# Fitting an antibody Fv to a bacterial mRNA interferase

The target was a bacterial mRNA interferase, with this sequence: MVKEFEVYLVNLDPTVGLEIKKTRPCVVLSSAEMNSVLGTVIIAPMTTTLRGYPSRLEIRFQSKFCEICLDQIRAVDESRLSKNSLGRLKQEDIDEVKDTMVEMFKL

The starting Fv, numbered sequentially along each chain, was: VH: QVQLVQSGAEVKKPGSSVKVSCKASGGILNEHRISWVRQAPGQGLEYLGYINLFSGHPNYNEKFKGRVTITADKSTSTAYMELSSLRSEDTAVYYCARPVYDEEDPYNYAFVWGQGTMVTVSS VL: DVVMTQSPLSLPVTLGQPASISCRSSQSLLDSDGNTYLNWFQQRPGQSPRRLIYKVSNRVSGVPDRFSGSGSGTDFTLKISRVEAEDVGVYYCMQFEPVRWTFGQGTKLEIK

Backbone model:
């Protein structure tokens, strides 16, 4: 079962333009309930390139600095995800991700 | 250029609270967080927490949780730090600071500091 | 949590002589990526702190060659090869993390 705020390696290809590509860590944003029913998941890519956009949150995940790229949220088929999770975000980071998404979408 | 301008010095009695402001000017995309640090006279620097100016999300050093409240006014790019139940030990210069990427190494954070706000707690 | 302990707390030095400041952490600062995110800051009298060294030994642009950092694990050292009058101030080691900063208690460098 794919759970929210867990990180998986995800094959993002094919892509076009400025879309973040390749296989890379991505955090799952959609709820486990939604994921179990739909066969797709909503993810945000994580990069070690720090751009500093307000929609990108700098965190430390498993001892590496990276950005969660909330401006590149996308739905992907579950088959794109690695079999095993790389781990869950710290609760502090989850809370800031949620608040950032609320502001991004003017909710 | 990013600048951080803080409110003026304050003298407070024990048990009261203080609210220090920090106004940011000059845009840098990756510097939407404002951190707070204090320095007691003759003592070292101590981290209090930060605020995300975009989301309004605060983060606190556990040592100060429950006494410190960090807020923001996004429309004026101003962060606020409020410390309650003041004690004489809270006498310090309070700084706001913003990390800035180094152009050559993004893991080399530079820092822009406010000028500091002296808070004196005495009876 | 990590505690950063500096020694000495006061360091009187004769102009032109070397100075050495020690910083010890209560836990290893070695990251799983092989890096150590240990910084050194200088605070001159009446000024805000400025960073001298990042990742143990990397000098920030514009910082004189006489400043150098070394160490690993839990033990770190800032050295000034030849102290100048402008070096007076307080020096801090600091562990940087995006959500938490941890400073040593500081070392006051003075000219004898």
């Amino acid at each position: 079962m794919v759970k929210e705020f867990e990180v998986y390696l995800v094959n993002l290809d094919p892509t076009v333009g400025l879309e973040i590509k390749k296989t890379r860590p991505c955090v799952v944003l959609s709820s486990a309930e939604m994921n179990s029913v739909l066969g797709t998941v909503i993810i945000a890519p994580m990069t070690t390139t720090l751009r500093g956009y307000p929609s990108r949150l700098e965190i430390r995940f498993q001892s590496k600095f990276c950005e969660i790229c909330l401006d590149q949220i996308r739905a992907v088929d579950e088959s794109r995800l690695s079999k095993n999770s790389l781990g869950r975000l710290k609760q502090e980071d989850i809370d800031e991700v949620k608040d950032t998404m609320v502001e991004m979408f003017k909710l | 250029q990013v600048q951080l301008v803080q409110s003026g010095a304050e003298v407070k009695k024990p048990g009261s609270s203080v609210k220090v402001s920090c106004k940011a000017s000059g845009g840098i995309l990756n510097e939407h967080r404002i951190s707070w640090v204090r320095q007691a006279p003759g003592q070292g620097l101590e981290y209090l927490g930060y605020i995300n100016l975009f989301s309004g999300h605060p983060n606190y050093n556990e040592k100060f949780k429950g006494r410190v409240t960090i807020t923001a006014d996004k429309s004026t790019s101003t962060a606020y730090m409020e410390l309650s139940s003041l004690r004489s030990e809270d006498t310090a210069v309070y700084y706001c600071a913003r990390p800035v990427y180094d152009e050559e190494d993004p893991y080399n954070y530079a820092f822009v500091w406010g000028q500091g706000t002296m808070v004196t707690v005495s009876s | 949590d990590v505690v950063m302990t500096q020694s000495p707390l006061s360091l009187p030095v004769t102009l032109g002589q070397p100075a050495s400041i020690s910083c010890r952490s209560s836990q290893s600062l070695l990251d799983s990526d092989g890096n150590t995110y240990l910084n050194w800051f200088q605070q001159r009298p009446g000024q805000s702190p400025r960073r001298l060294i990042y990742k143990v030994s990397n000098r920030v642009s514009g910082v004189p060659d006489r400043f150098s950092g070394s160490g690993s694990g839990t033990d770190f050292t800032l050295k000034i090869s030849r102290v100048e009058a402008e070096d007076v101030g307080v020096y801090y080691c600091m562990q940087f993390e995006p959500v938490r900063w941890t400073f040593g208690q500081g070392t006051k460098l003075e000219i004898k």

Every structure and every change in binding described here was predicted by computation, and none was measured.

## 1. VH N52D and VL Y37A

The first variant altered both chains. VH N52, in CDR-H2, had hydrogen-bonded to target E96, while VL Y37, in CDR-L1, had rested against target R60 and F65.

The pair ranked far lower than the starting design, which remained the running best. No reliable binding geometry emerged. Aspartate may have repelled target E96, and alanine would have removed an aromatic contact, but the two effects could not be separated.

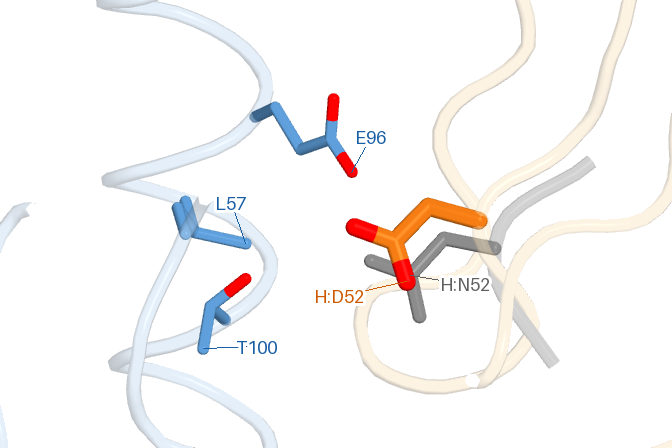
VH N52D overlaid on the earlier design's pose, with the old side chain in gray, the new one in orange and target L57, E96 and T100 in blue. These views use one predicted model apiece and draw its polar contacts as dashes; the text counts only contacts that most of the models share.

## 2. VH Y101E

In CDR-H3, VH Y101 had packed against target L50. This variant exchanged it for glutamate.

The replacement was predicted to be severely damaging, and the Fv could not be placed with confidence. A carboxylate is a poor partner for leucine, so trading a hydrophobic contact for a negative charge was the likely problem.

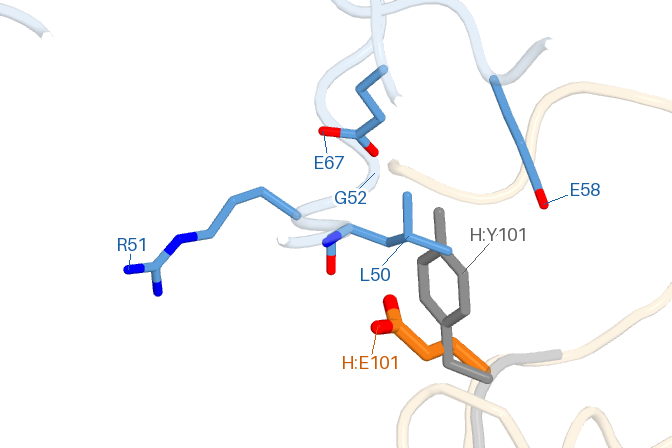
VH Y101E overlaid on the earlier pose, near target L50, R51 and E58.

## 3. VH H57E

Glutamate next replaced VH H57 in CDR-H2. The histidine had lain against target D95, E96 and D99, hydrogen-bonding to the last of these.

This variant fell far below the running best and had no dependable pose. The three acidic side chains on that target helix probably repelled a fourth.

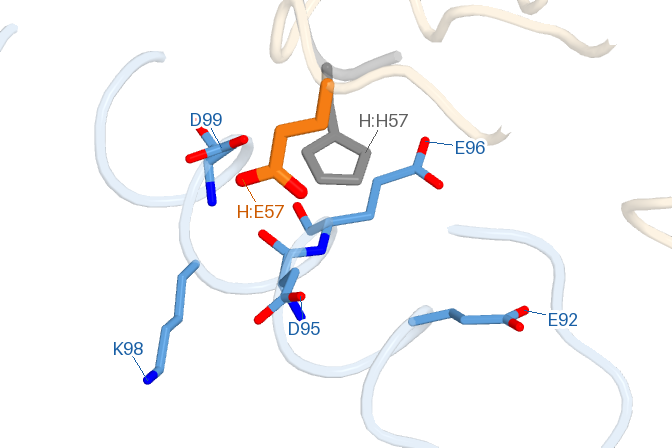
VH H57E overlaid on the earlier pose, beside target D95, E96 and D99.

## 4. VH S55L

VH S55, a small CDR-H2 residue in contact with target D99, became leucine.

Leucine ranked much lower, and the arrangement of the complex was left uncertain. A plausible reading was that the loop ran too close to the target helix to accommodate a larger side chain.

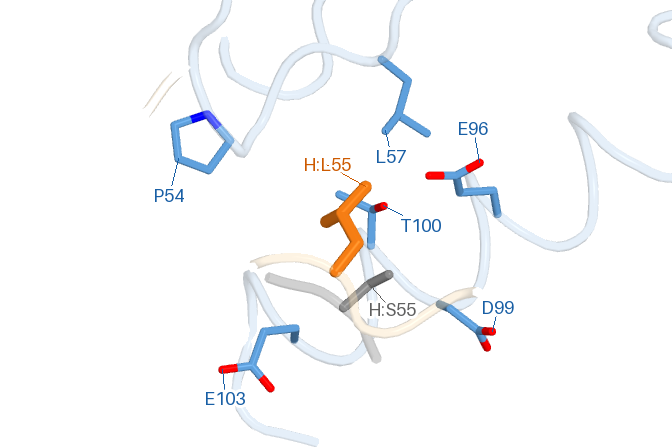
VH S55L overlaid on the earlier pose, facing target E96, D99, T100 and E103.

## 5. VH Y107W

Tryptophan replaced VH Y107 in CDR-H3, where tyrosine had packed against target F65 and hydrogen-bonded to its backbone.

The replacement was predicted to be advantageous, and this variant became the running best. VH W107 gave up the hydrogen bond but reached both target L50 and F65. Its broader ring probably covered this hydrophobic surface better. In CDR-H1, VH H32 also gained a hydrogen bond to the backbone of target R56, while VH L29 lost contact with target Y53.

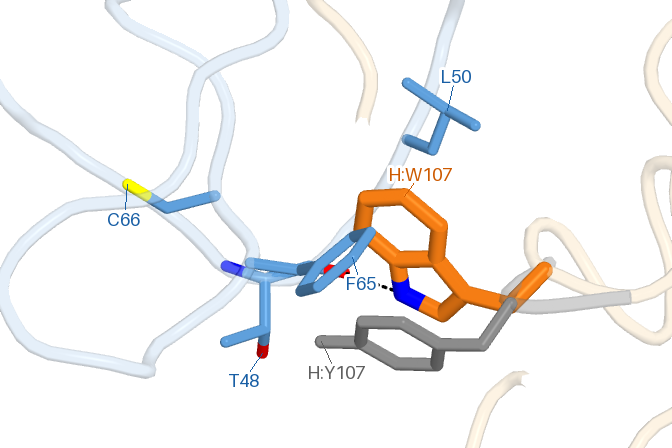
VH Y107W with target T48, L50, F65 and C66.

## 6. VH Y50K

VH Y50, in CDR-H2, had both leaned on target E96 and hydrogen-bonded to it. Here it became lysine.

The variant ranked far lower than the running best. Although lysine might seem a natural partner for glutamate, VH K50 made no lasting contact with the target. VH R33 also lost its salt bridge to target E96 and shifted its backbone hydrogen bond from target E58 to R56, where VH H32 lost its own. The tyrosine may have helped hold this polar network in place.

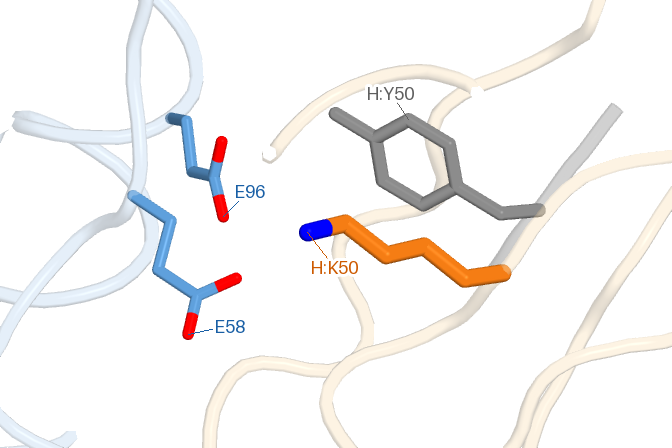
VH Y50K with target E58 and E96.

## 7. VH S55Y and VL V99K

Tyrosine replaced VH S55, which had sat against target D99 and T100. Lysine replaced VL V99 in CDR-L3, which had only grazed target E58, E92 and D93.

Together they were predicted to be highly damaging. No trustworthy pose was found. Crowding by the tyrosine would fit the earlier leucine result, though this variant alone could not assign the blame.

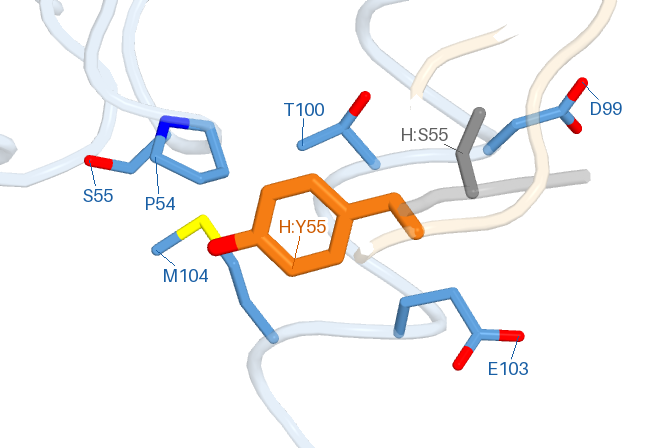
VH S55Y among target P54, D99, T100, E103 and M104.

## 8. VH S55D

This time VH S55, next to target D99 and T100, was changed on its own to aspartate.

The result ranked far below the running best, without a well-defined complex. Aspartate is larger than serine and would have brought a negative charge close to target D99, so both crowding and repulsion were plausible.

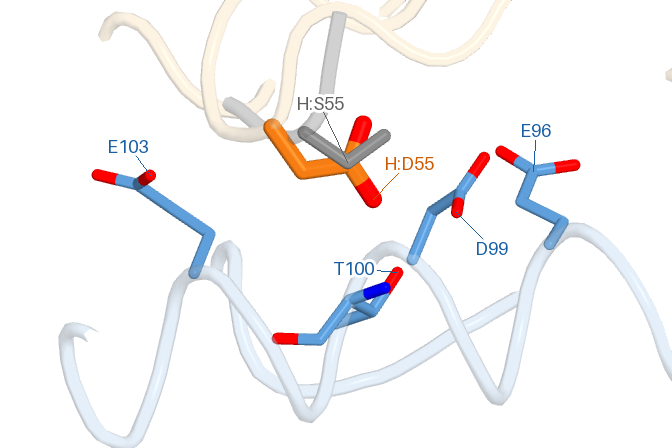
VH S55D overlaid on the earlier pose, near target E96, D99, T100 and E103.

## 9. VH Y101L and VL V99K

Leucine replaced VH Y101, which in the running best contacted target L50 and E58. VL V99, with its faint contacts to target E58, E92 and D93, again became lysine.

This combination ranked higher, and both replacements joined VH Y107W in the running best. VH L101 packed against target L50 and R51, keeping a hydrophobic character that glutamate had lacked. VL K99 lay along target E92 and D93 and formed salt bridges with target D93 and E96. VH H32 lost its bond to the backbone of target R56.

The new charge pairs offered a likely explanation, although neither replacement was tested alone. The result also pointed to VH S55Y as the probable liability in variant 7.

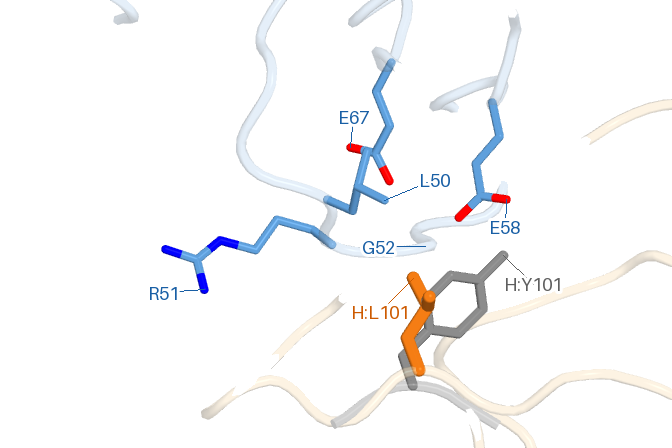
VH Y101L with target L50, R51, G52 and E58.

## 10. VH H32R and VH Y109E

VH H32, which had touched target P54, became arginine. In CDR-H3, VH Y109, which had hydrogen-bonded to target E58, became glutamate.

Heavy damage was predicted for this pair. VH R32 contacted target G52 instead, and VH E109 found no stable partner, perhaps because target E58 repelled it. Other CDR-H3 contacts shifted too: VH L101 traded target R51 for F65, VH W107 picked up target Y53, and VH P106 lost target L50. Either replacement could have disturbed the loop's seating.

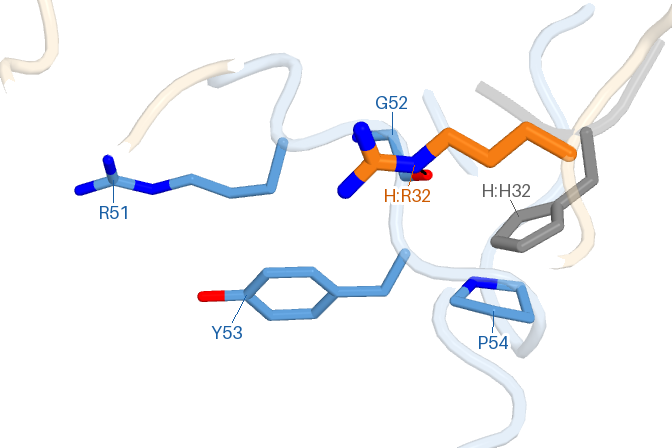
VH H32R beside target R51, G52, Y53 and P54.

## 11. VH E31S and VH H32Q

Two CDR-H1 neighbors changed together. VH E31, whose negative charge had sat near target E58, became serine, and VH H32, against target P54, became glutamine.

The variant ranked higher and took over as the running best. VH S31 hydrogen-bonded to target E58, while VH Q32 preserved the contact with target P54. Turning a repulsion into a hydrogen bond was a likely benefit, though the glutamine may also have contributed.

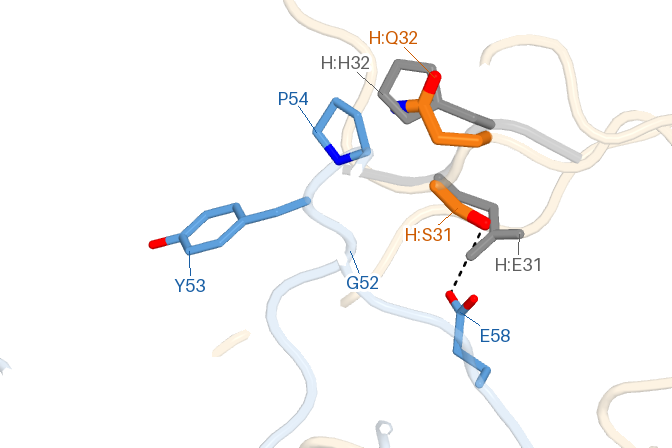
VH E31S and VH H32Q with target G52, Y53, P54 and E58.

## 12. VH Q32F and VL E97V

Phenylalanine replaced VH Q32 beside target P54. Valine replaced VL E97 in CDR-L3, which had formed a salt bridge with target R60.

These replacements ranked much lower than the running best. VH F32 still met target P54, but VL V97 only brushed target R60 and F65, and VH W107 lost target C66. The missing salt bridge was a reasonable suspect, without ruling out a cost from the phenylalanine.

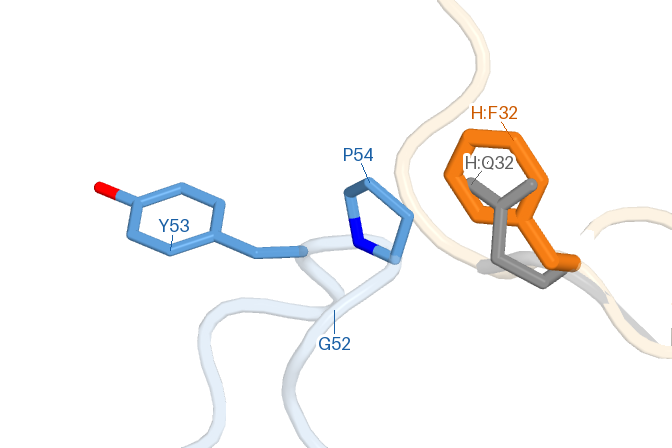
VH Q32F with target G52, Y53 and P54.

## 13. VH S55N and VL F96I

VH S55, against target D99 and T100, became asparagine. VL F96 in CDR-L3, by then in only slight contact with target F65, became isoleucine.

The pair was predicted to be strongly damaging. VH N55 kept both contacts and added a hydrogen bond to target T100, while VL I96 had no persistent contact. VH Y109 gained target F65, but VH Y50 stopped packing against target E96, VH W107 lost target C66, and VL S32 lost its backbone-to-backbone bond with target S63. Those scattered losses may have outweighed the gains, whichever replacement caused them.

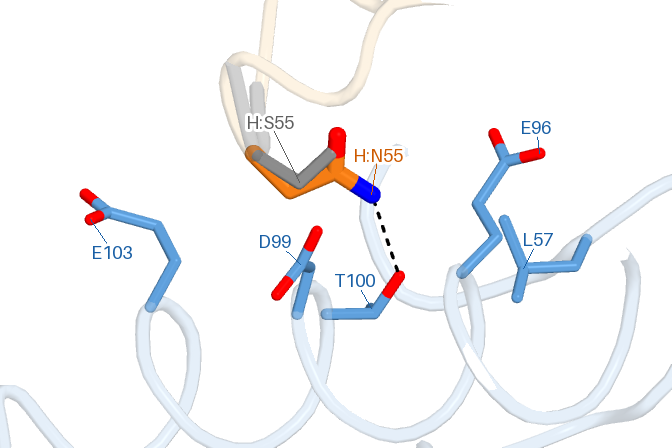
VH S55N near target E96, D99, T100 and E103.

## 14. VH H57N and VL S32L

Asparagine replaced VH H57, which had spanned target D95, E96 and D99. Leucine replaced VL S32 in CDR-L1, which had touched target S63 and bonded to its backbone through both main chain and side chain.

This variant also ranked far lower. VH N57 retained the hydrogen bond to target D99 but no longer reached target D95. VL L32 stayed against target S63 but lacked the hydroxyl for the side-chain bond. Packing was also lost between VH Y50 and target E96, and between VL K99 and target D93. Several small losses probably added up.

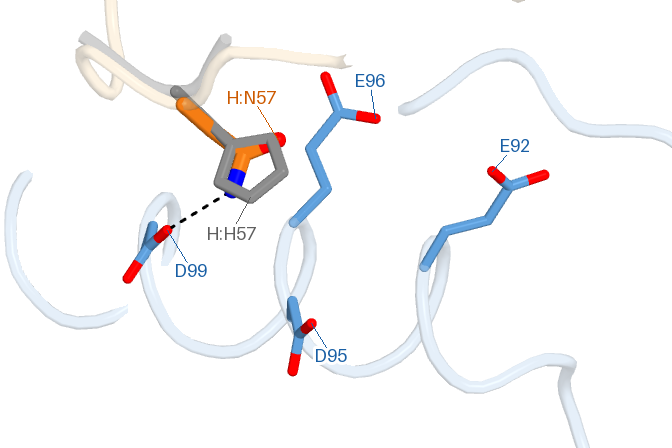
VH H57N with target E92, D95, E96 and D99.

## 15. VH S55Q

Glutamine was the sole replacement here, taking the place of VH S55 against target D99 and T100.

It was predicted to be very damaging. VH Q55 kept those contacts and gained a hydrogen bond to target E96. However, VH Y50 no longer packed against that glutamate, and VL S32 lost its packing and main-chain bond with target S63. The longer side chain may have nudged the whole Fv out of position, costing more than one hydrogen bond could repay.

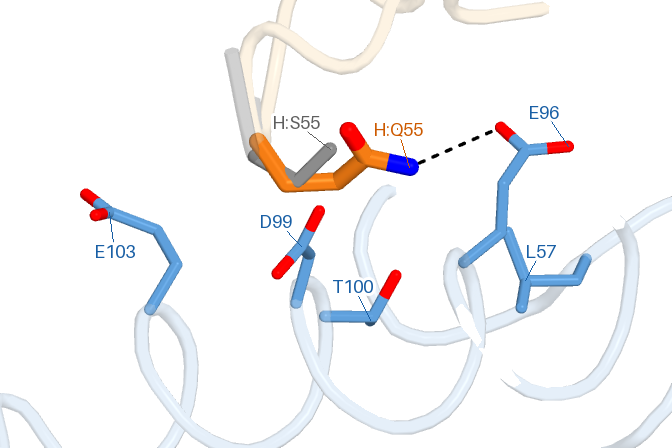
VH S55Q near target E96, D99, T100 and E103.

## The final design

Variant 11 was the overall best and ranked far higher than the start. It carried VH E31S, H32Q, Y101L and Y107W together with VL V99K, and its interface was predicted with confidence.

Its sequence was: VH: QVQLVQSGAEVKKPGSSVKVSCKASGGILNSQRISWVRQAPGQGLEYLGYINLFSGHPNYNEKFKGRVTITADKSTSTAYMELSSLRSEDTAVYYCARPVLDEEDPWNYAFVWGQGTMVTVSS VL: DVVMTQSPLSLPVTLGQPASISCRSSQSLLDSDGNTYLNWFQQRPGQSPRRLIYKVSNRVSGVPDRFSGSGSGTDFTLKISRVEAEDVGVYYCMQFEPKRWTFGQGTKLEIK

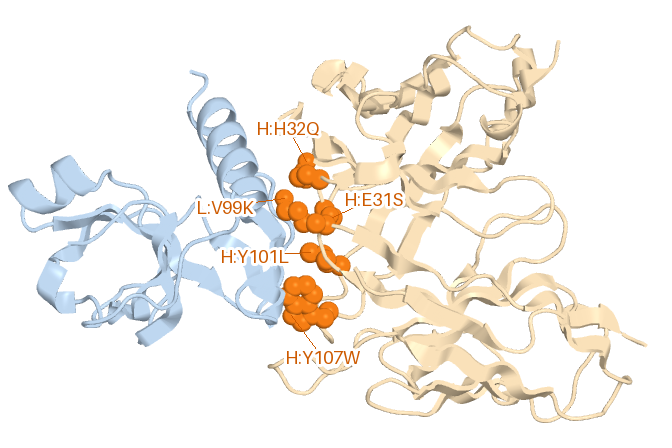
The final complex, with the target in pale blue, the binder in pale orange and side chains that differ from the start as orange spheres.

## What this target wanted from a binder

Along the target's acidic helix, the predictions favored hydrogen-bond donors and well-placed positive charges. Target E96 was the hub, engaged by VH R33, Y50 and N52 and by VL K99, while VH H57 bonded to target D99. Nearby, the ring of VH F54 covered target P54, T100 and M104. VH position 55 appeared to need a small side chain, since every variant that enlarged the serine ranked far lower.

Around target L50 and F65, the favored side chains were hydrophobic: tryptophan at VH 107 and, as part of a pair, leucine at VH 101. The best design also matched polar partners, with VH S31 at target E58, VL D31 and E97 at target R60, and VL S32 at target S63.

The predictions argued against acidic residues facing the acidic helix or target L50 and E58, against bulk at VH 55, and against exchanging VH Y50 for lysine. An added charge or hydrogen bond was favored only where the surrounding contacts largely survived.